User: What surface does this minibinder cover on its target, a stability determinant from Burkholderia?

Target, possibly one domain of the protein: MFIDREEAKREEAWSRAWRDAARALGVDVDTGDRNVLDLIWEEAEKDMNAQRIPLPKFASVSETA

Starting binder: SSDKEEIRILLRPKLYAMIIYLLRLIERKGLSKKYEEMAEEILEKIQNNPDASEETLETWKAEIAKLIKEVENADAEEEEG

Here is the predicted structure of the unmutated complex.
């Protein structure tokens, strides 16, 4: 990764959205339950989309190319 | 109850999100179960160590990132993609 500053900003925003999503759903952010993690993910994605912040590479729907 | 706790609060959600992304990618590409098992093993370590140090969390982040790159480069085994 040659220029990661913008990607780092997206990752920080995602981490905040994740934490906010867990609080909004009333679930433990330290869960190992995949179903709960999926719910947190979807809420966090809505949060990022509402802010018009692009998802980080690890969170975007990546079709091969 | 100070800055260390806040750093862990920000890092741990990133790790969980990276794991879920990885698991979804493995499933979407139809890759072998070994990748799923590797991802779940890291998830289990993270869940079982709520007080893990920042250094330990960064180590796990690097492991997850490496797995994500391996999975992105892997081909589905014989499932016509």
């Amino acid at each position: 990764m040659f220029i990661d500053r913008e990607e780092a900003k997206r990752e920080e925003a995602w981490s905040r959205a994740w934490r906010d999503a867990a609080r909004a759903l009333g679930v433990d952010v330290d869960t190992g339950d995949r179903n709960v993690l999926d719910l947190i993910w979807e809420e966090a994605e809505k949060d990022m989309n509402a802010q018009r912040i692009p998802l980080p590479k690890f969170a975007s729907v990546s079709e091969t190319a | 109850s100070s800055d260390k706790e806040e750093i862990r609060i920000l890092l741990r959600p990133k790790l969980y999100a990276m794991i879920i992304y990885l698991l979804r990618l493995i499933e979407r590409k139809g890759l072998s179960k070994k990748y799923e098992e590797m991802a779940e093993e890291i998830l289990e370590k993270i869940q079982n160590n709520p007080d893990a140090s920042e250094e330990t969390l960064e180590t796990w982040k690097a492991e997850i990132a490496k797995l994500i790159k391996e999975v992105e480069n892997a081909d589905a085994e014989e499932e016509e993609g």

Expert: It covers an aromatic patch formed by the target's Trp14, Trp18, Trp41 and loop residue Phe58, with Leu37 alongside. Charged residues, including Arg19, Asp30, Arg34 and Asp38, line the edges. The binder's first helix makes most of the contacts. All structures and outcomes here are computed, with no measured affinities behind them.

User: With that design as the baseline, what do K14F and L23Y do?

Expert: Together they are predicted to improve binding and become the baseline. Binder Lys14 touches target Phe58 and forms a salt bridge with Glu11. Phe14 gives up the bridge but adds the target's Trp14 and Pro56, plausibly a better setting for a ring than for a charge. Binder Tyr23 meets target Arg34, as leucine does. Neither mutation can take sole credit.

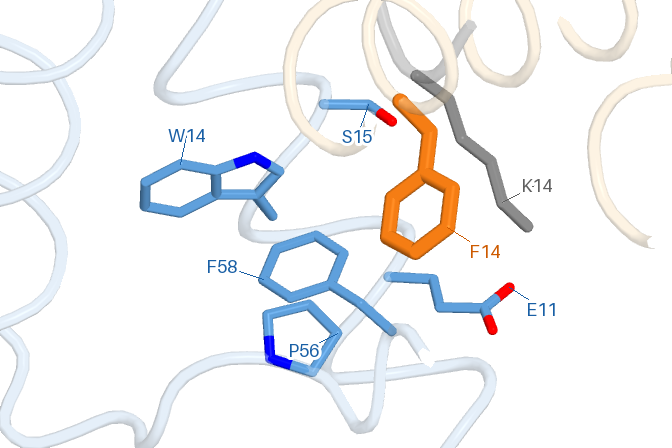
K14F near target Glu11, Trp14, Pro56 and Phe58, with the old side chain gray, the new one orange and target residues blue. Throughout, dashed lines are the polar contacts of just the one model drawn; the text counts only contacts that most of the models share.

User: What about A17Q with R24N?

Expert: The pair is predicted to impair binding severely, so the baseline stays. Binder Ala17 sits against target Trp14 and Trp18, where glutamine may be too large. Binder Arg24 lies on target Trp41 and forms salt bridges with Asp38 and Glu42, which short, neutral asparagine cannot do. No reliable bound structure emerges to show the new contacts.

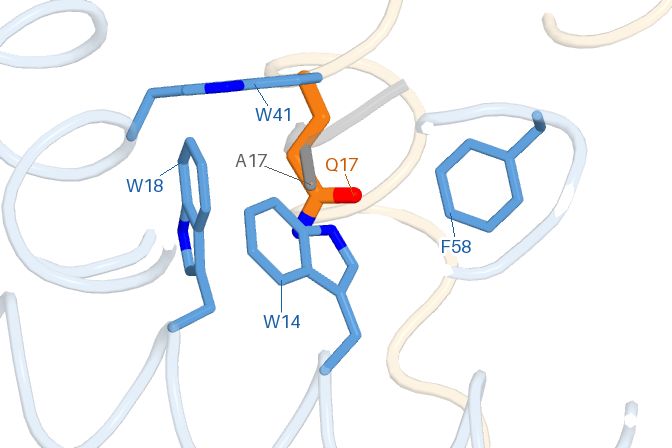
A17Q beside target Trp14, Trp18, Trp41 and Phe58.

User: How does a step with I9F, E36L and I68A fare?

Expert: It is predicted to impair binding greatly and is dropped. Binder Ile9 and Glu36 only graze target Arg19 and Arg34, respectively, while Ile68, on the third helix, rests against target Phe58 and Ala59. Alanine could leave a gap there, but the variant's placement is uncertain and any of these mutations could be responsible.

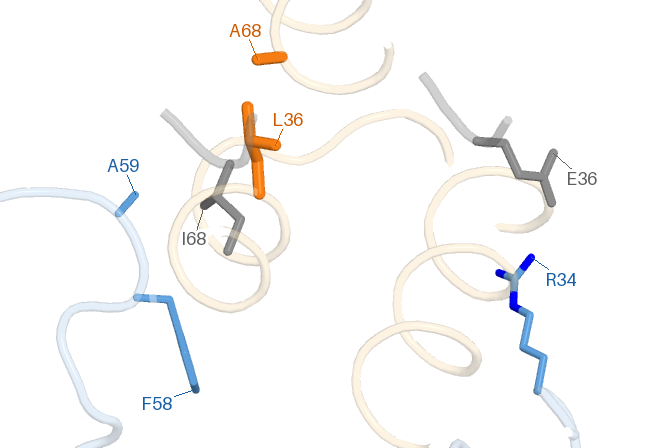
I68A and E36L, overlaid on the earlier design's pose, with target Arg34, Phe58 and Ala59.

User: And L10M alone?

Expert: Predicted binding is essentially unchanged, and leucine stays. Binder Leu10 touches target Glu12 and Ser15, while methionine keeps only the backbone hydrogen bond to Ser15. That bond needs no particular side chain, which may explain the tolerance.

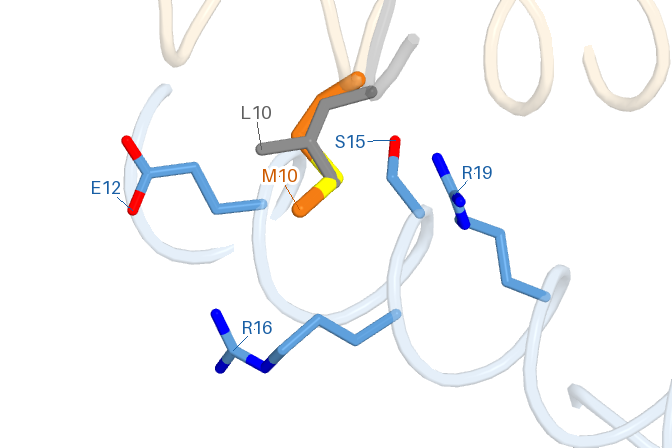
L10M near target Glu12, Ser15 and Arg19.

User: What happens with A17N and I20E?

Expert: They are predicted to impair binding sharply and are not kept. Binder Ile20 nestles among target Trp18, Leu37 and Trp41, next to Ala17's place on the tryptophans. Burying polar groups costs them their hydration, and glutamate would also be near target Asp38. These are inferences, since the model cannot place the variant dependably.

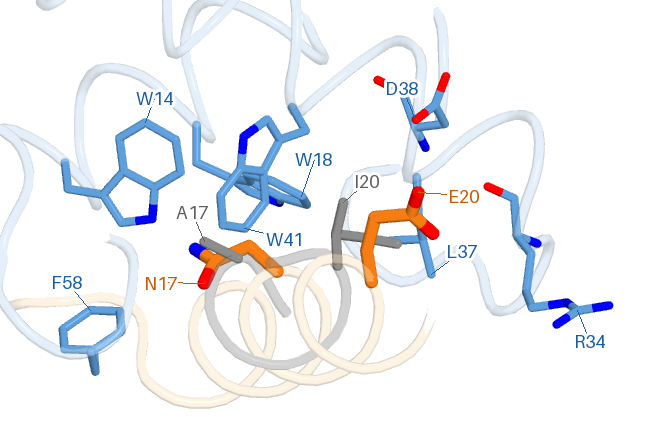
I20E and A17N among target Trp14, Trp18, Leu37, Asp38 and Trp41.

User: How about R12Q, I20W and A65I?

Expert: This combination is predicted to impair binding heavily, leaving the baseline in place. Glutamine cannot preserve binder Arg12's salt bridge with target Asp30. Tryptophan may overfill the space around Ile20, and isoleucine adds bulk where binder Ala65 meets target Ala59. Without a trustworthy complex, these possibilities cannot be separated.

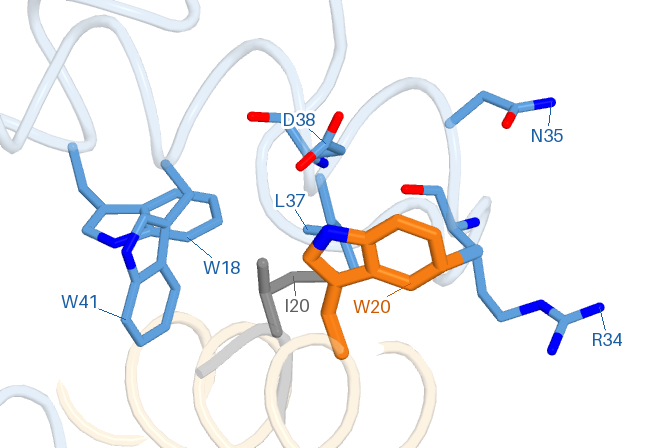
I20W beside target Trp18, Leu37, Asp38 and Trp41.

User: What does P13Q do?

Expert: It is predicted to improve binding and joins the baseline. Binder Pro13 touches target Ser15, Trp18 and Arg19, and glutamine keeps the latter two. Binder Tyr16 trades target Trp18 for Thr31 and Gly32, while Leu10 loses its hold on Ser15. Proline lacks the backbone hydrogen used in helical hydrogen bonding, so replacing it may let the helix settle more comfortably.

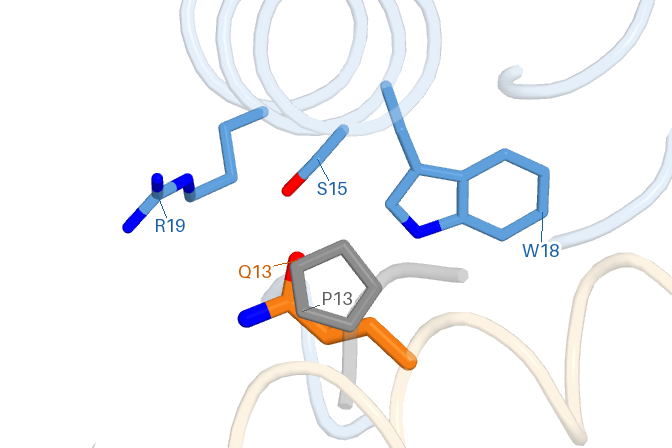
P13Q next to target Ser15, Trp18 and Arg19.

User: And F14M?

Expert: This single mutation is predicted to impair binding greatly, so phenylalanine stays. Binder Phe14 contacts the target's Trp14, Pro56 and Phe58, whereas methionine reaches only Glu11 and Phe58. The binder shifts, and its Ile68 loses target Phe58. Hydrophobicity alone seems insufficient here, and a broad, rigid ring probably fits better.

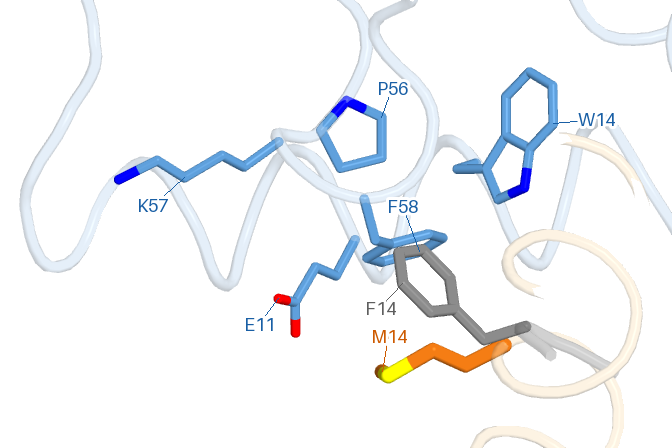
F14M with target Glu11, Trp14, Pro56 and Phe58.

User: What comes of L10I plus R24A?

Expert: The step is predicted to impair binding badly and is discarded. Binder Leu10 now only brushes target Ser15 and Arg19. Alanine at 24 removes both the charge facing target Asp38 and Glu42 and the long chain lying on Trp41. That makes it the likelier cause, though no clear binding arrangement is found.

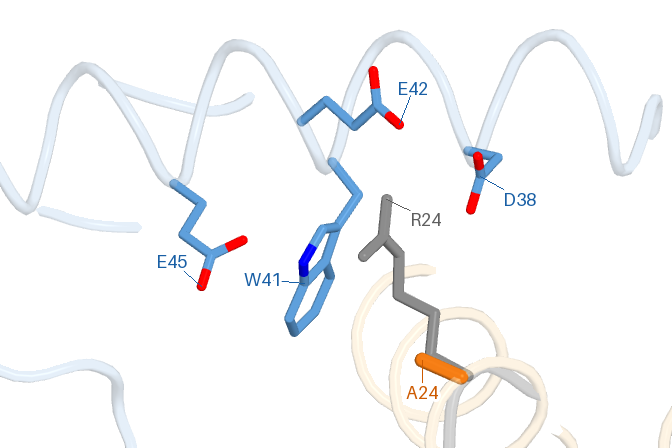
R24A, superimposed on the earlier design's pose, with target Asp38, Trp41 and Glu42.

User: What about R24I and E58M?

Expert: They too are predicted to impair binding severely, and the baseline stands. Isoleucine might cover some of target Trp41 but cannot pair with the acids as binder Arg24 does. Binder Glu58 has no consistent target contact, although changing it could affect the fold. The variant's position is unresolved.

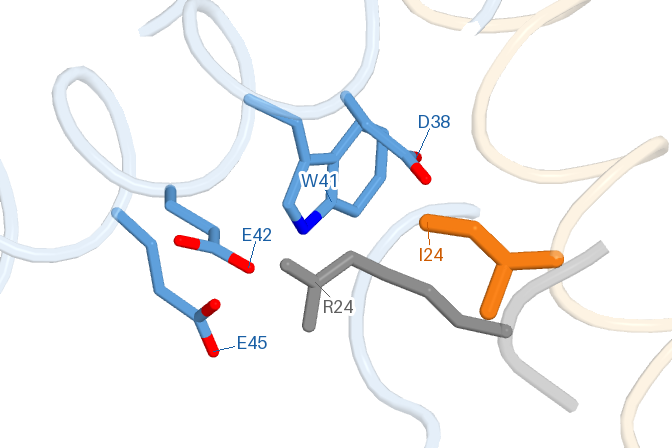
R24I facing target Asp38, Trp41 and Glu42.

User: How do I9R, Q13E and K61Q turn out?

Expert: As a set they are predicted to improve binding, and all carry forward. Binder Glu13 keeps glutamine's contacts with target Trp18 and Arg19, adds Val29, and forms a salt bridge with Arg19, as binder Glu6 now does too. These acids may offset binder Arg9, which brings a like charge near Arg19. Binder position 61 loses only a faint contact with target Ser60. Individual contributions are unknown.

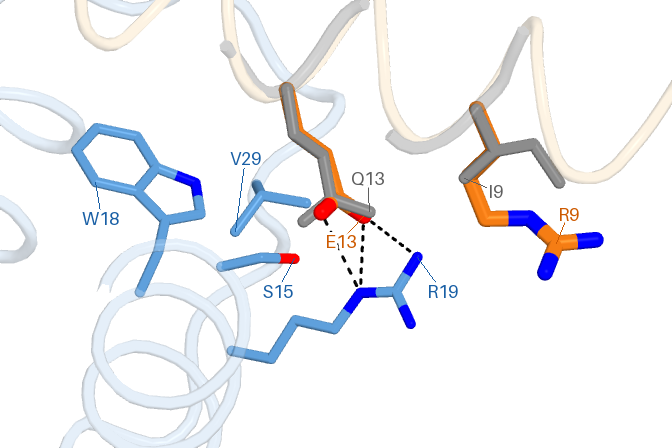
Q13E and I9R near target Trp18, Arg19 and Val29.

User: And K69R?

Expert: It leaves predicted binding about the same, so lysine remains. Binder Lys69 leans on target Ala59, while arginine hydrogen-bonds to that residue's backbone. Either long, basic side chain appears to suit this edge.

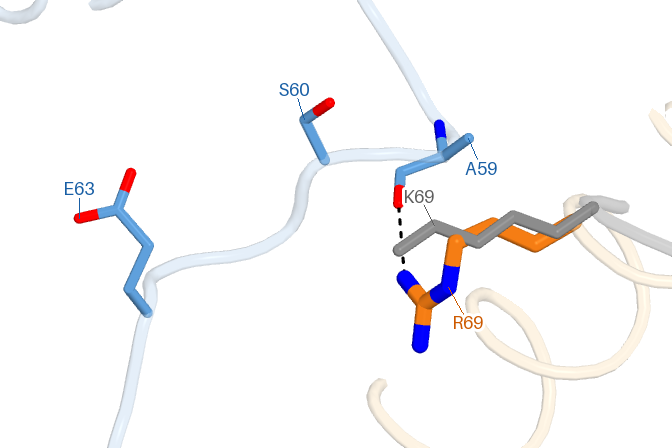
K69R beside target Ala59, Ser60 and Glu63.

User: What follows from E6I, R12E and F14T?

Expert: They are predicted to impair binding drastically and are set aside. Isoleucine removes binder Glu6's salt bridge with target Arg19, glutamate at 12 would face target Asp30 with a like charge, and threonine removes the ring against the target's Trp14 and Phe58. Each could hurt, and no credible complex distinguishes them.

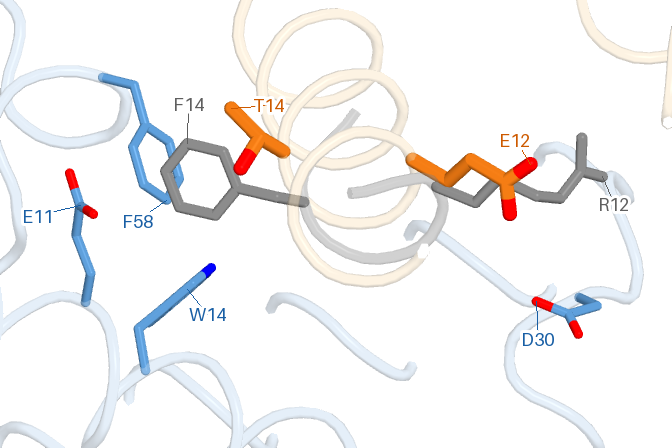
F14T and R12E with target Glu11, Trp14, Asp30 and Phe58.

User: What about E13Q with Q47K?

Expert: Predicted binding holds roughly level, and neither is adopted in this step. The salt bridges from binder Glu13 and Glu6 to target Arg19 disappear, but Gln13 hydrogen-bonds to target Ser15 and still touches Trp18, perhaps compensating. Binder Lys47 keeps glutamine's contact with target Gly32 without its hydrogen bond to that backbone.

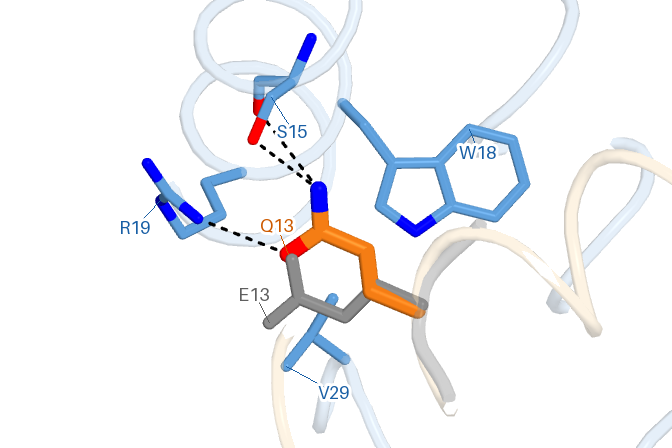
E13Q near target Ser15, Trp18, Arg19 and Val29.

User: And R24M with E36R?

Expert: These are predicted to impair binding greatly, so the baseline holds. Methionine offers length but lacks binder Arg24's charge for target Asp38 and Glu42. Binder Glu36 lies just within reach of target Arg34, which an arginine could repel. The model gives no dependable placement to check either idea.

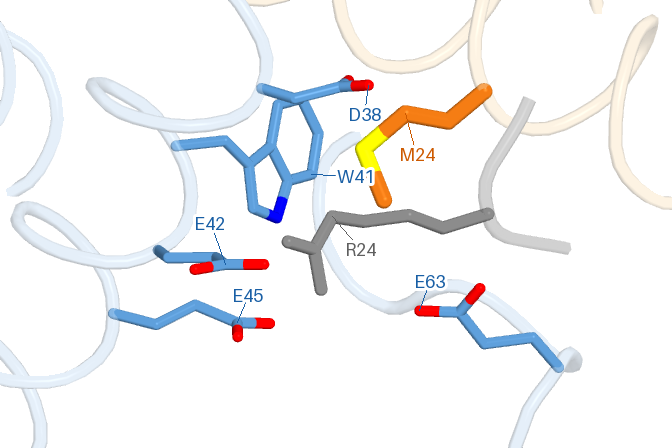
R24M opposite target Asp38, Trp41 and Glu42.

User: What do Y16F and Q47K do?

Expert: The pair is predicted to improve binding and becomes the baseline. Binder Phe16 keeps tyrosine's contacts with target Asp30, Gly32 and Leu37 and adds Thr31, while Lys47 again touches Gly32 without the hydrogen bond. Shedding the hydroxyl may let the ring sit closer to the loop, but Y16F is never tested alone.

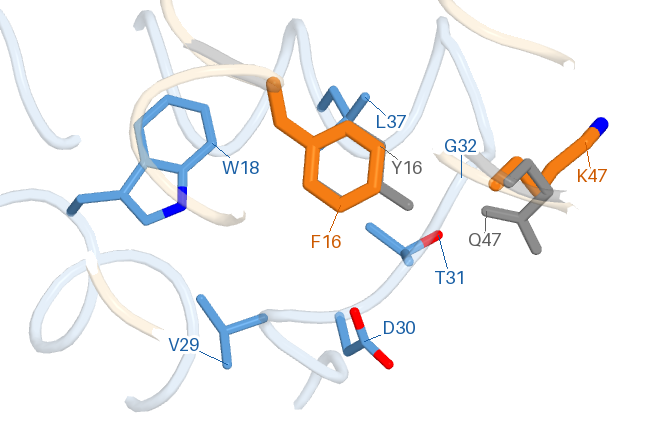
Y16F and Q47K beside target Asp30, Thr31, Gly32 and Leu37.

User: Which design is best overall?

Expert: That one, which carries I9R, P13E, K14F, Y16F, L23Y, Q47K and K61Q relative to the start. Its predicted binding is far better, and its interface is modelled with confidence.

Its sequence is: SSDKEEIRRLLREFLFAMIIYLYRLIERKGLSKKYEEMAEEILEKIKNNPDASEETLETWQAEIAKLIKEVENADAEEEEG

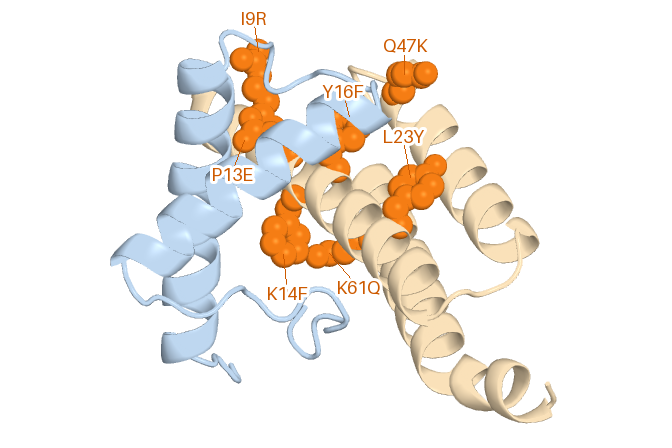
The whole final complex, with the target pale blue, the binder pale orange and side chains that differ from the start as orange spheres.

User: So what does this target want from a binder?

Expert: The predictions favor a helix with a nonpolar face on the aromatic patch. The clearest preference is binder Phe14, against the target's Trp14, Pro56 and Phe58. The favored designs also keep small Ala17 against the tryptophans, Ile20 on Leu37 and Trp41, Tyr21 on Trp41 and Phe58, and a ring at 16 along the Asp30 to Gly32 loop. Binder Ile68 covers target Phe58 and Ala59 from the third helix.

At the edges, they favor binder Arg24 facing target Asp38 and Glu42, and binder Arg12 facing Asp30. Position 13, near target Arg19, accepts glutamine or glutamate, and conservative swaps at 10 and 69 matter little.

They argue against proline at 13, losing the ring at 14, polar or bulky residues at 17 and 20, and removing the positive charge at 12 or 24. Only the first two warnings rest on single mutations, so the others are less certain.